A nanobody on a helical surface of an ALF repeat-containing protein

The surface to be covered belongs to an ALF repeat-containing protein from Streptomyces tauricus. It is built mostly from helices, with a short stretch of loop at its edge, and it mixes aromatic rings with charged and polar side chains. The binder is a nanobody, a single antibody domain that reaches its target mainly through three loops, CDR1, CDR2 and CDR3. All structures and outcomes here come from computation on the modelled interface; none was measured in an experiment.

Target sequence: MPAPPSAAASTTNSTATLDDDEDELNDLRVAIAQLISLPQAGSEVEEKGRAALHGTVEDMRAFLDTGYRLAQAQDDRVALAQLHSKPDTSPELKEAVRAILRTSDPEEMRWFLEVGQYEVDQ
Starting nanobody: QVQLVESGGGLVQAGGSLRLSCVVSGSIFDNSLIGWYRQAPGKQRELVAAILSNGFTFYVDSVKGRFTISKDNAKKTVYLQMNSLKPEDTADYFCNLQGLRIGSDSVWGQGTQVTVSS

Backbone model:
């Protein structure tokens, strides 16, 4: 009995057709443009997103996989710092902002800006 | 008027799975902030998971890796897939939709009970 191949051969379709590549490229561009257009997109999201749109497919994938998350987190750190600096921001809200910034988790910061801050003042 | 209807709760053994659904009517669904909360007897309602307006998902630590929030814009439905359920997950589960203006208008469903037996 022949031994099973120790390395699985790559499939014959490891290279995509031109139509599939063009569809993926357009999908990547649309996804990036949508993120740049969101109201919470600040200067970091816009700069990094535009750079990705002018780059390669790999640059676009990298932005969508990790770059956007980090860029939005940086814009959100700025927004949180601005919230903390306002004279009208309550002492309780300032402390909550400091707590969120200590971990600076991107999803947690975005949640706080959209939801959590309003729960503190209730 | 906006209405939220939860379903999918029930009795399940520890280690089991349930999928909760929240159907939204009467509101703009796309880019809405939608979350799942739960309330155990004698406890305050607490956040479980949310889909934020930019599509980020947020989970409290106690459910990370076990629960997945998702949505189907065509059906105007938000789901909570709950895997590896524990007795501590026993609670009434509520969905919440935040309106276009953050911090002012929110709508709750009536809830669906999840009971996890040991």
């Amino acid at each position: 009995m022949p031994a099973p191949p120790s390395a699985a051969a790559s499939t014959t379709n490891s290279t995509a057709t031109l139509d599939d590549d063009e569809d993926e490229l357009n999908d990547l561009r649309v996804a990036i443009a949508q993120l740049i257009s969101l109201p919470q997109a600040g200067s970091e999201v816009e700069e990094k997103g535009r750079a990705a749109l002018h780059g390669t497919v790999e640059d676009m994938r990298a932005f969508l996989d990790t770059g956007y998350r980090l860029a939005q987190a940086q814009d959100d750190r700025v927004a949180l710092a601005q919230l903390h600096s306002k004279p009208d921001t309550s002492p309780e809200l300032k402390e909550a902002v400091r707590a969120i910034l200590r971990t600076s988790d991107p999803e947690e910061m975005r949640w706080f800006l959209e939801v959590g801050q309003y729960e503190v003042d209730q | 008027q906006v209405q939220l209807v939860e379903s999918g709760g029930g009795l399940v053994q520890a280690g089991g799975s349930l999928r909760l659904s929240c159907v939204v009517s009467g509101s703009i669904f796309d880019n809405s902030l939608i979350g799942w909360y739960r309330q155990a007897p004698g406890k305050q309602r607490e956040l479980v998971a949310a889909i934020l307006s930019n599509g980020f998902t947020f989970y409290v630590d106690s459910v990370k890796g076990r629960f997945t929030i998702s949505k189907d814009n065509a059906k105007k439905t938000v789901y909570l897939q709950m895997n590896s359920l524990k007795p501590e997950d026993t609670a009434d589960y509520f969905c919440n939709l935040q309106g276009l203006r953050i911090g002012s208008d929110s709508v709750w469903g009536q809830g669906t009970q999840v009971t996890v037996s040991s």

Residues are numbered sequentially along each chain as shown. In the starting model, the nanobody's CDR2 does most of the work: Leu52, Ser53, Asn54, Phe56 and Phe58 all meet the target. Leu33 of CDR1, Leu47 of the framework and Ile102 of CDR3 add nonpolar contacts. On the target, Arg110, Trp111 and Glu114 are central. This nanobody is the first working design, and each step changes the working design of that moment.

1. Problem: Asn54 sits in CDR2. What follows from the change Asn54Tyr?
Solution: It is predicted to impair binding greatly, so Asn54 stays. In the working design, Asn54 hydrogen-bonds to the target's Tyr68 and lies against Arg110. With Tyr54, the model finds no placement it can trust. Tyrosine is much larger than asparagine, and probably too bulky for this spot.

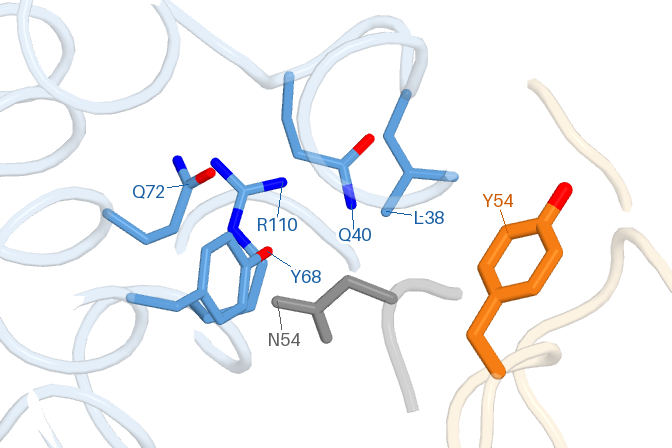
Asn54Tyr, with the old side chain in gray, the new one in orange and target residues, including Tyr68 and Arg110, in blue; the variant is laid onto the earlier pose. These views use one predicted model apiece and draw its polar contacts as dashes; the text counts only contacts that most of the models share.

2. Problem: Leu52, also in CDR2, is nonpolar. Can an aromatic side chain replace it, as in Leu52Tyr?
Solution: The change is predicted to impair binding greatly, and the working design keeps leucine. Leu52 rests against the target's Arg110 and Trp111, and with Tyr52 no reliable arrangement of the complex emerges. The larger, partly polar ring may not fit where leucine did.

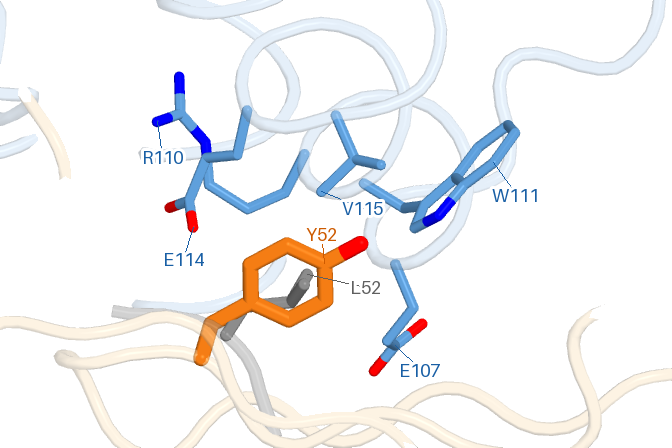
Leu52Tyr laid onto the earlier pose, with target residues Arg110, Trp111 and Glu114 among those drawn.

3. Problem: Phe58 lies near the end of CDR2. How much does its ring matter, if Phe58Ala removes it?
Solution: A great deal, it seems, for binding is predicted to be greatly impaired, and the change is dropped. Phe58 covers the target's Glu108 and Trp111. Alanine leaves the predicted complex without a dependable pose, probably because so small a side chain cannot replace the ring's nonpolar surface.

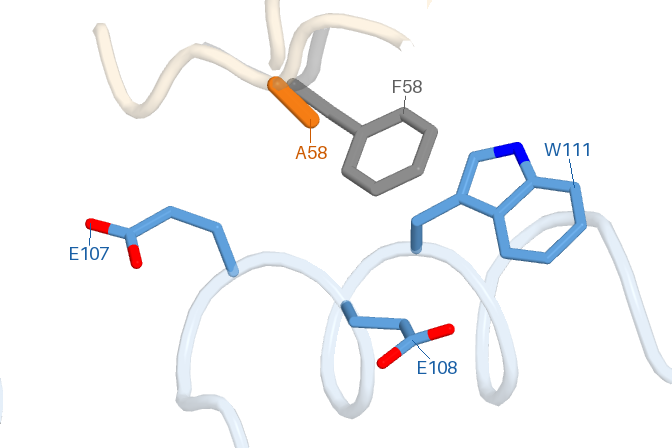
Phe58Ala laid onto the earlier pose, near target residues Glu107, Glu108 and Trp111.

4. Problem: Back at position 52, the target offers a positive charge in Arg110. Would Leu52Glu, which brings a negative one, exploit it?
Solution: No gain appears: the change is predicted to impair binding greatly, and Leu52 remains. Its contacts with Arg110 and Trp111 are no longer modelled with any confidence. Whatever Arg110 might offer, a charged side chain is likely a poor substitute for a nonpolar one beside Trp111.

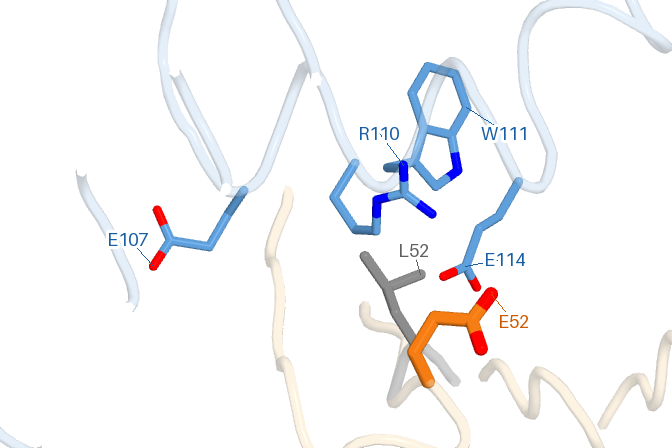
Leu52Glu laid onto the earlier pose, with target residues Glu107, Arg110, Trp111 and Glu114.

5. Problem: Ser53 is a small, polar residue of CDR2. What does Ser53Tyr do, given that tyrosine also has a hydroxyl?
Solution: Binding is again predicted to be greatly impaired, and serine is kept. The Ser53 side chain hydrogen-bonds to the target's Gln40 and Glu114, and its backbone makes a further hydrogen bond to Glu114. None of these survives in a trustworthy model of the variant. Keeping a hydroxyl is evidently not enough, and the added bulk is a likely obstacle.

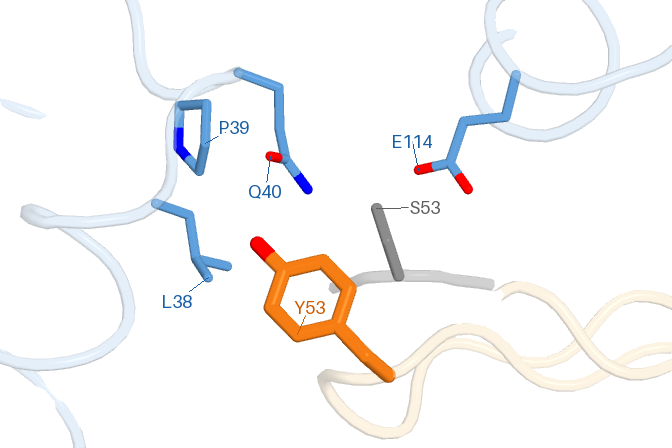
Ser53Tyr laid onto the earlier pose, with target residues Leu38, Pro39, Gln40 and Glu114.

6. Problem: Phe56Tyr, in CDR2, adds only a hydroxyl to an existing ring. Is so small a change harmless?
Solution: Not by this prediction, which has it greatly impairing binding; phenylalanine stays. Phe56 is surrounded by the target's Tyr68, Arg69, Gln72, Glu107 and Arg110. The variant yields no pose worth relying on. The extra polar group may be unwelcome where the plain ring is so closely surrounded.

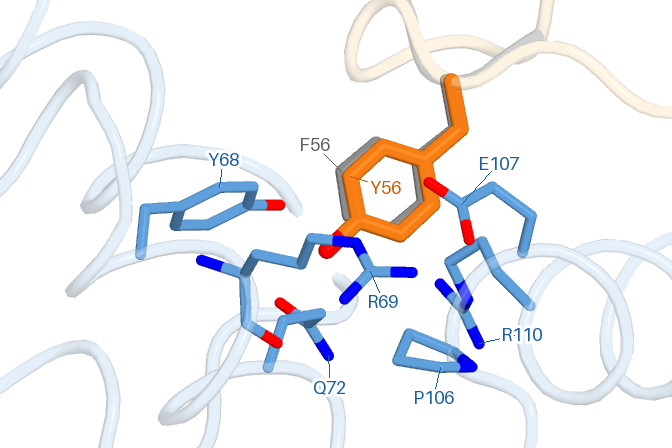
Phe56Tyr among target residues Tyr68, Arg69, Gln72, Pro106, Glu107 and Arg110.

7. Problem: Ser104 belongs to CDR3. What can Ser104Gly achieve, when it takes away a side chain?
Solution: It is predicted to improve binding, and Gly104 enters the working design. Neither the old residue nor the new one has a lasting contact with the target, so the contacts do not explain the gain. Glycine's greater flexibility could let the loop settle differently, but that is only a guess.

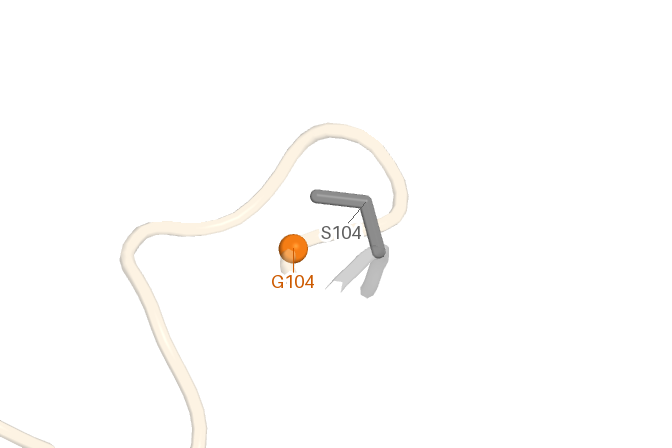
Ser104Gly, with the old binder laid onto the new pose; no target residue is close enough to be drawn.

8. Problem: Leu52Val keeps position 52 nonpolar and trims it slightly. Does that preserve the interface?
Solution: The change is predicted to impair binding greatly, so leucine is retained. Its contacts with the target's Arg110 and Trp111 give way to a model without a settled pose. Valine is shorter, and probably fills the space less well.

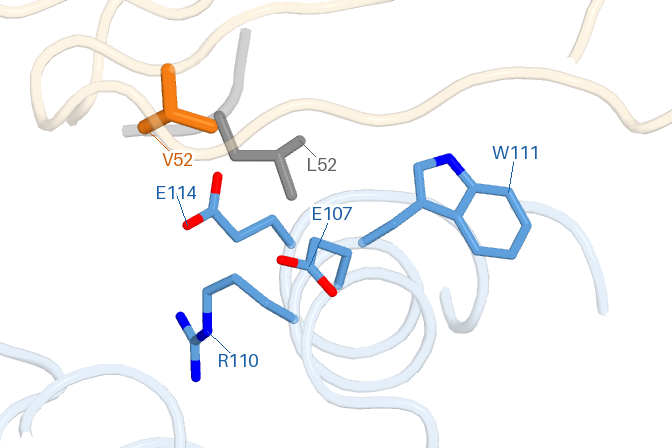
Leu52Val laid onto the earlier pose, with target residues Glu107, Arg110, Trp111 and Glu114.

9. Problem: Isoleucine has the same number of atoms as leucine, and is also nonpolar. Is Leu52Ile then an even exchange?
Solution: Far from it: binding is predicted to be greatly impaired, and Leu52 stays. Once more the contacts with Arg110 and Trp111 are not reproduced with confidence. Since size and polarity hardly differ, the branching of the side chain, closer to the backbone in isoleucine, may be what matters.

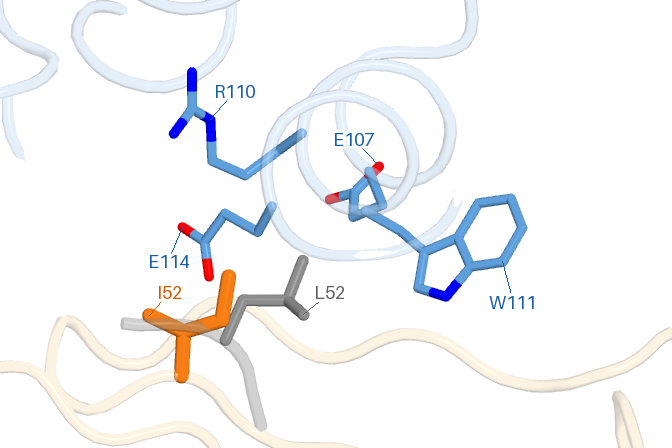
Leu52Ile laid onto the earlier pose, with target residues Glu107, Arg110, Trp111 and Glu114.

10. Problem: Leu33 is in CDR1. What happens with Leu33Pro, which puts a smaller, rigid residue there?
Solution: This change is predicted to improve binding greatly, and Pro33 is carried forward. Leu33 touches the target's Val115, and so does Pro33. The nanobody's Gln98, in CDR3, now reaches Val115 as well. Proline's rigidity may help hold the region in a favorable shape, though the contacts alone do not prove it.

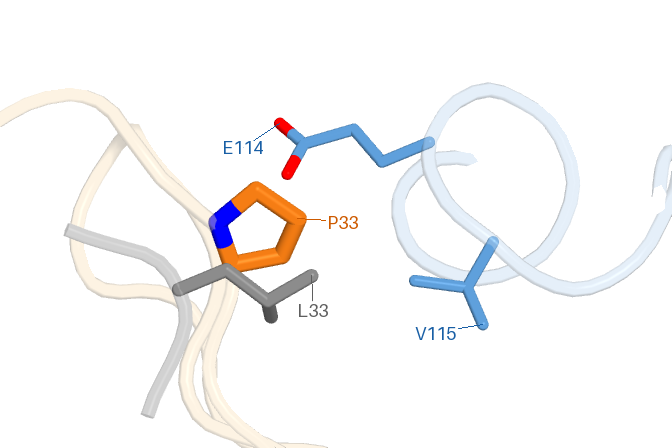
Leu33Pro beside target residues Glu114 and Val115.

11. Problem: Gln98 has just come into contact with the target. What does Gln98Arg, longer and positively charged, do there?
Solution: It is predicted to improve binding, so Arg98 joins the working design. Gln98 meets only Val115, whereas Arg98 meets Val115 and Tyr118, and Pro33 gains a contact with Glu114. The longer side chain plausibly accounts for the wider reach.

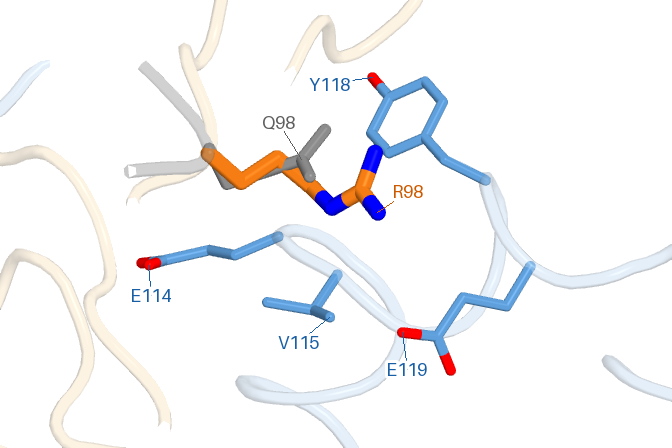
Gln98Arg near target residues Glu114, Val115, Tyr118 and Glu119.

12. Problem: Gly103, in CDR3, has no side chain. Does Gly103Arg profit from supplying a long one?
Solution: Predicted binding stays about the same, and glycine is kept. Gly103 makes only marginal contact with the target's Tyr118, while Arg103 lies firmly against it. The added contact brings no clear predicted benefit; perhaps holding a flexible, charged side chain in place offsets it.

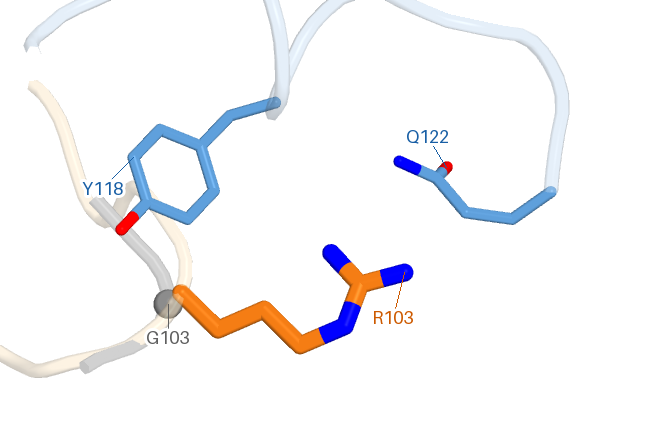
Gly103Arg near target residues Tyr118 and Gln122.

13. Problem: If position 58 needs a ring, is a bigger one better, as in Phe58Trp?
Solution: The change is predicted to impair binding, though less severely than the loss of the ring did, and Phe58 remains. Phenylalanine touches the target's Glu108 and Trp111; tryptophan keeps only Trp111. The larger ring system probably fits less neatly.

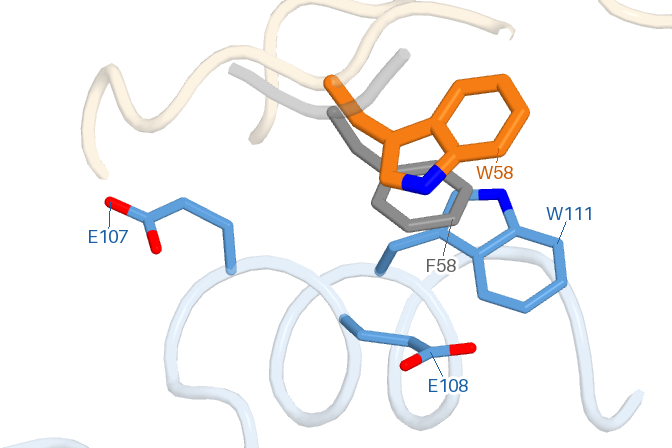
Phe58Trp beside target residues Glu107, Glu108 and Trp111.

14. Problem: In the current working design Leu52 touches Glu114 as well as Arg110 and Trp111. What if Leu52Gly removes the side chain altogether?
Solution: Binding is predicted to be greatly impaired, and leucine stays. All three contacts depend on a side chain that glycine lacks, and the variant has no pose to be trusted. The lost nonpolar surface is a likely cause.

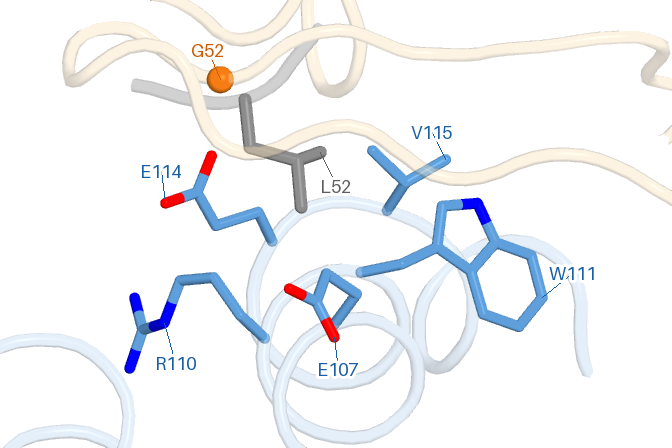
Leu52Gly laid onto the earlier pose, with target residues Arg110, Trp111, Glu114 and Val115 among those drawn.

15. Problem: Arg101, in CDR3, has no lasting contact with the target. Is it therefore free to change, as in Arg101Val?
Solution: Apparently not, since the change is predicted to impair binding greatly, and arginine is kept. With Val101 the model loses its confident pose. Because Arg101 has no steady partner on the target, the contacts leave this result unexplained.

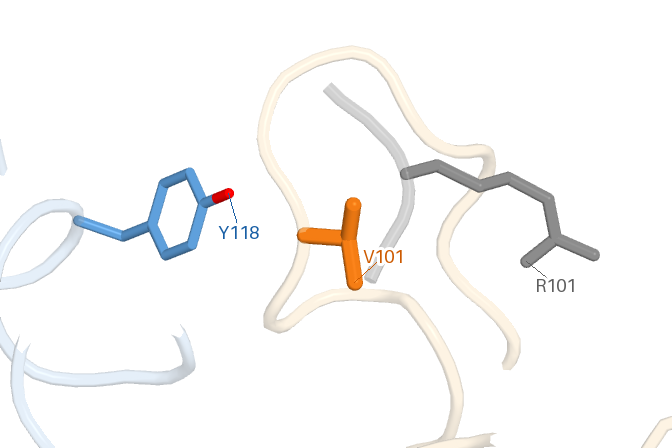
Arg101Val, with target residue Tyr118.

16. Problem: What does Gly103Ala, the smallest possible addition of a side chain, do at position 103?
Solution: Predicted binding is about the same, and Gly103 stays. Glycine and alanine alike make only a glancing contact with the target's Tyr118, which fits the lack of any clear effect.

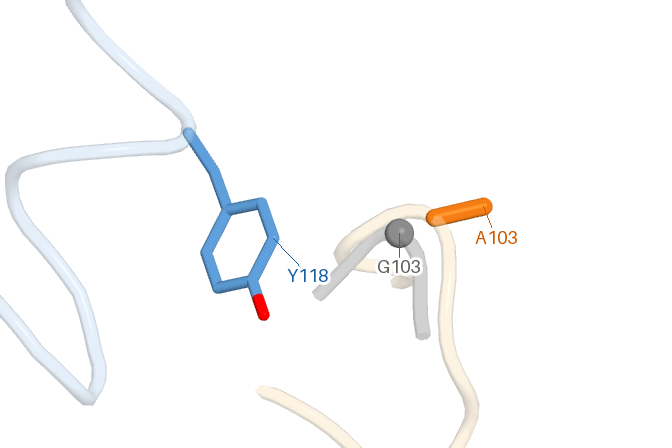
Gly103Ala, with target residue Tyr118.

The best design overall is therefore the working design with Leu33Pro, Gln98Arg and Ser104Gly, and it is predicted to bind far better than the starting nanobody.

Final nanobody: QVQLVESGGGLVQAGGSLRLSCVVSGSIFDNSPIGWYRQAPGKQRELVAAILSNGFTFYVDSVKGRFTISKDNAKKTVYLQMNSLKPEDTADYFCNLRGLRIGGDSVWGQGTQVTVSS

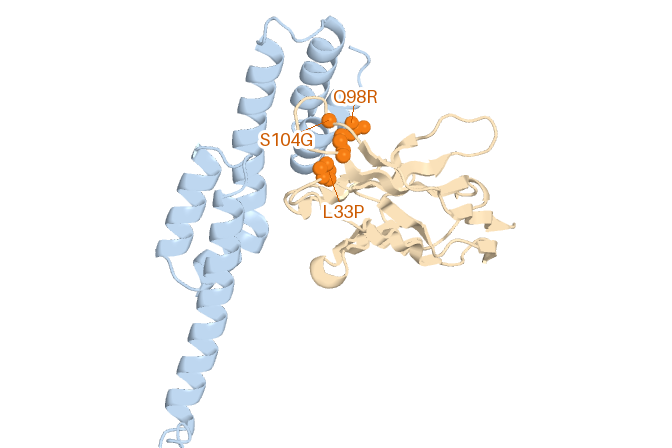
The whole final complex, with the target pale blue, the binder pale orange, and the side chains that differ from the start shown as orange spheres.

What does this target want from a binder? The predictions favor a CDR2 kept as it is. Position 52 calls for leucine beside Arg110, Trp111 and Glu114: tyrosine, glutamate, valine, isoleucine and glycine all fare far worse, so being nonpolar is not sufficient. Position 58 favors phenylalanine, with alanine far worse and tryptophan worse. Position 56 favors a plain phenyl ring over tyrosine's. Small, polar Ser53 and Asn54 supply hydrogen bonds to Gln40, Glu114 and Tyr68, and tyrosine is best avoided at both, though nothing else was tried there.

Around Val115 and Tyr118, the predictions favor proline at 33 and a long, positively charged arginine at 98. Glycine is preferred to serine at 104, for reasons the contacts do not show. Position 103 tolerates arginine or alanine without clear gain, and Arg101 is best kept even though it has no steady contact. Two general lessons follow: a new contact need not bring a predicted gain, and a residue without contacts is not necessarily free to change.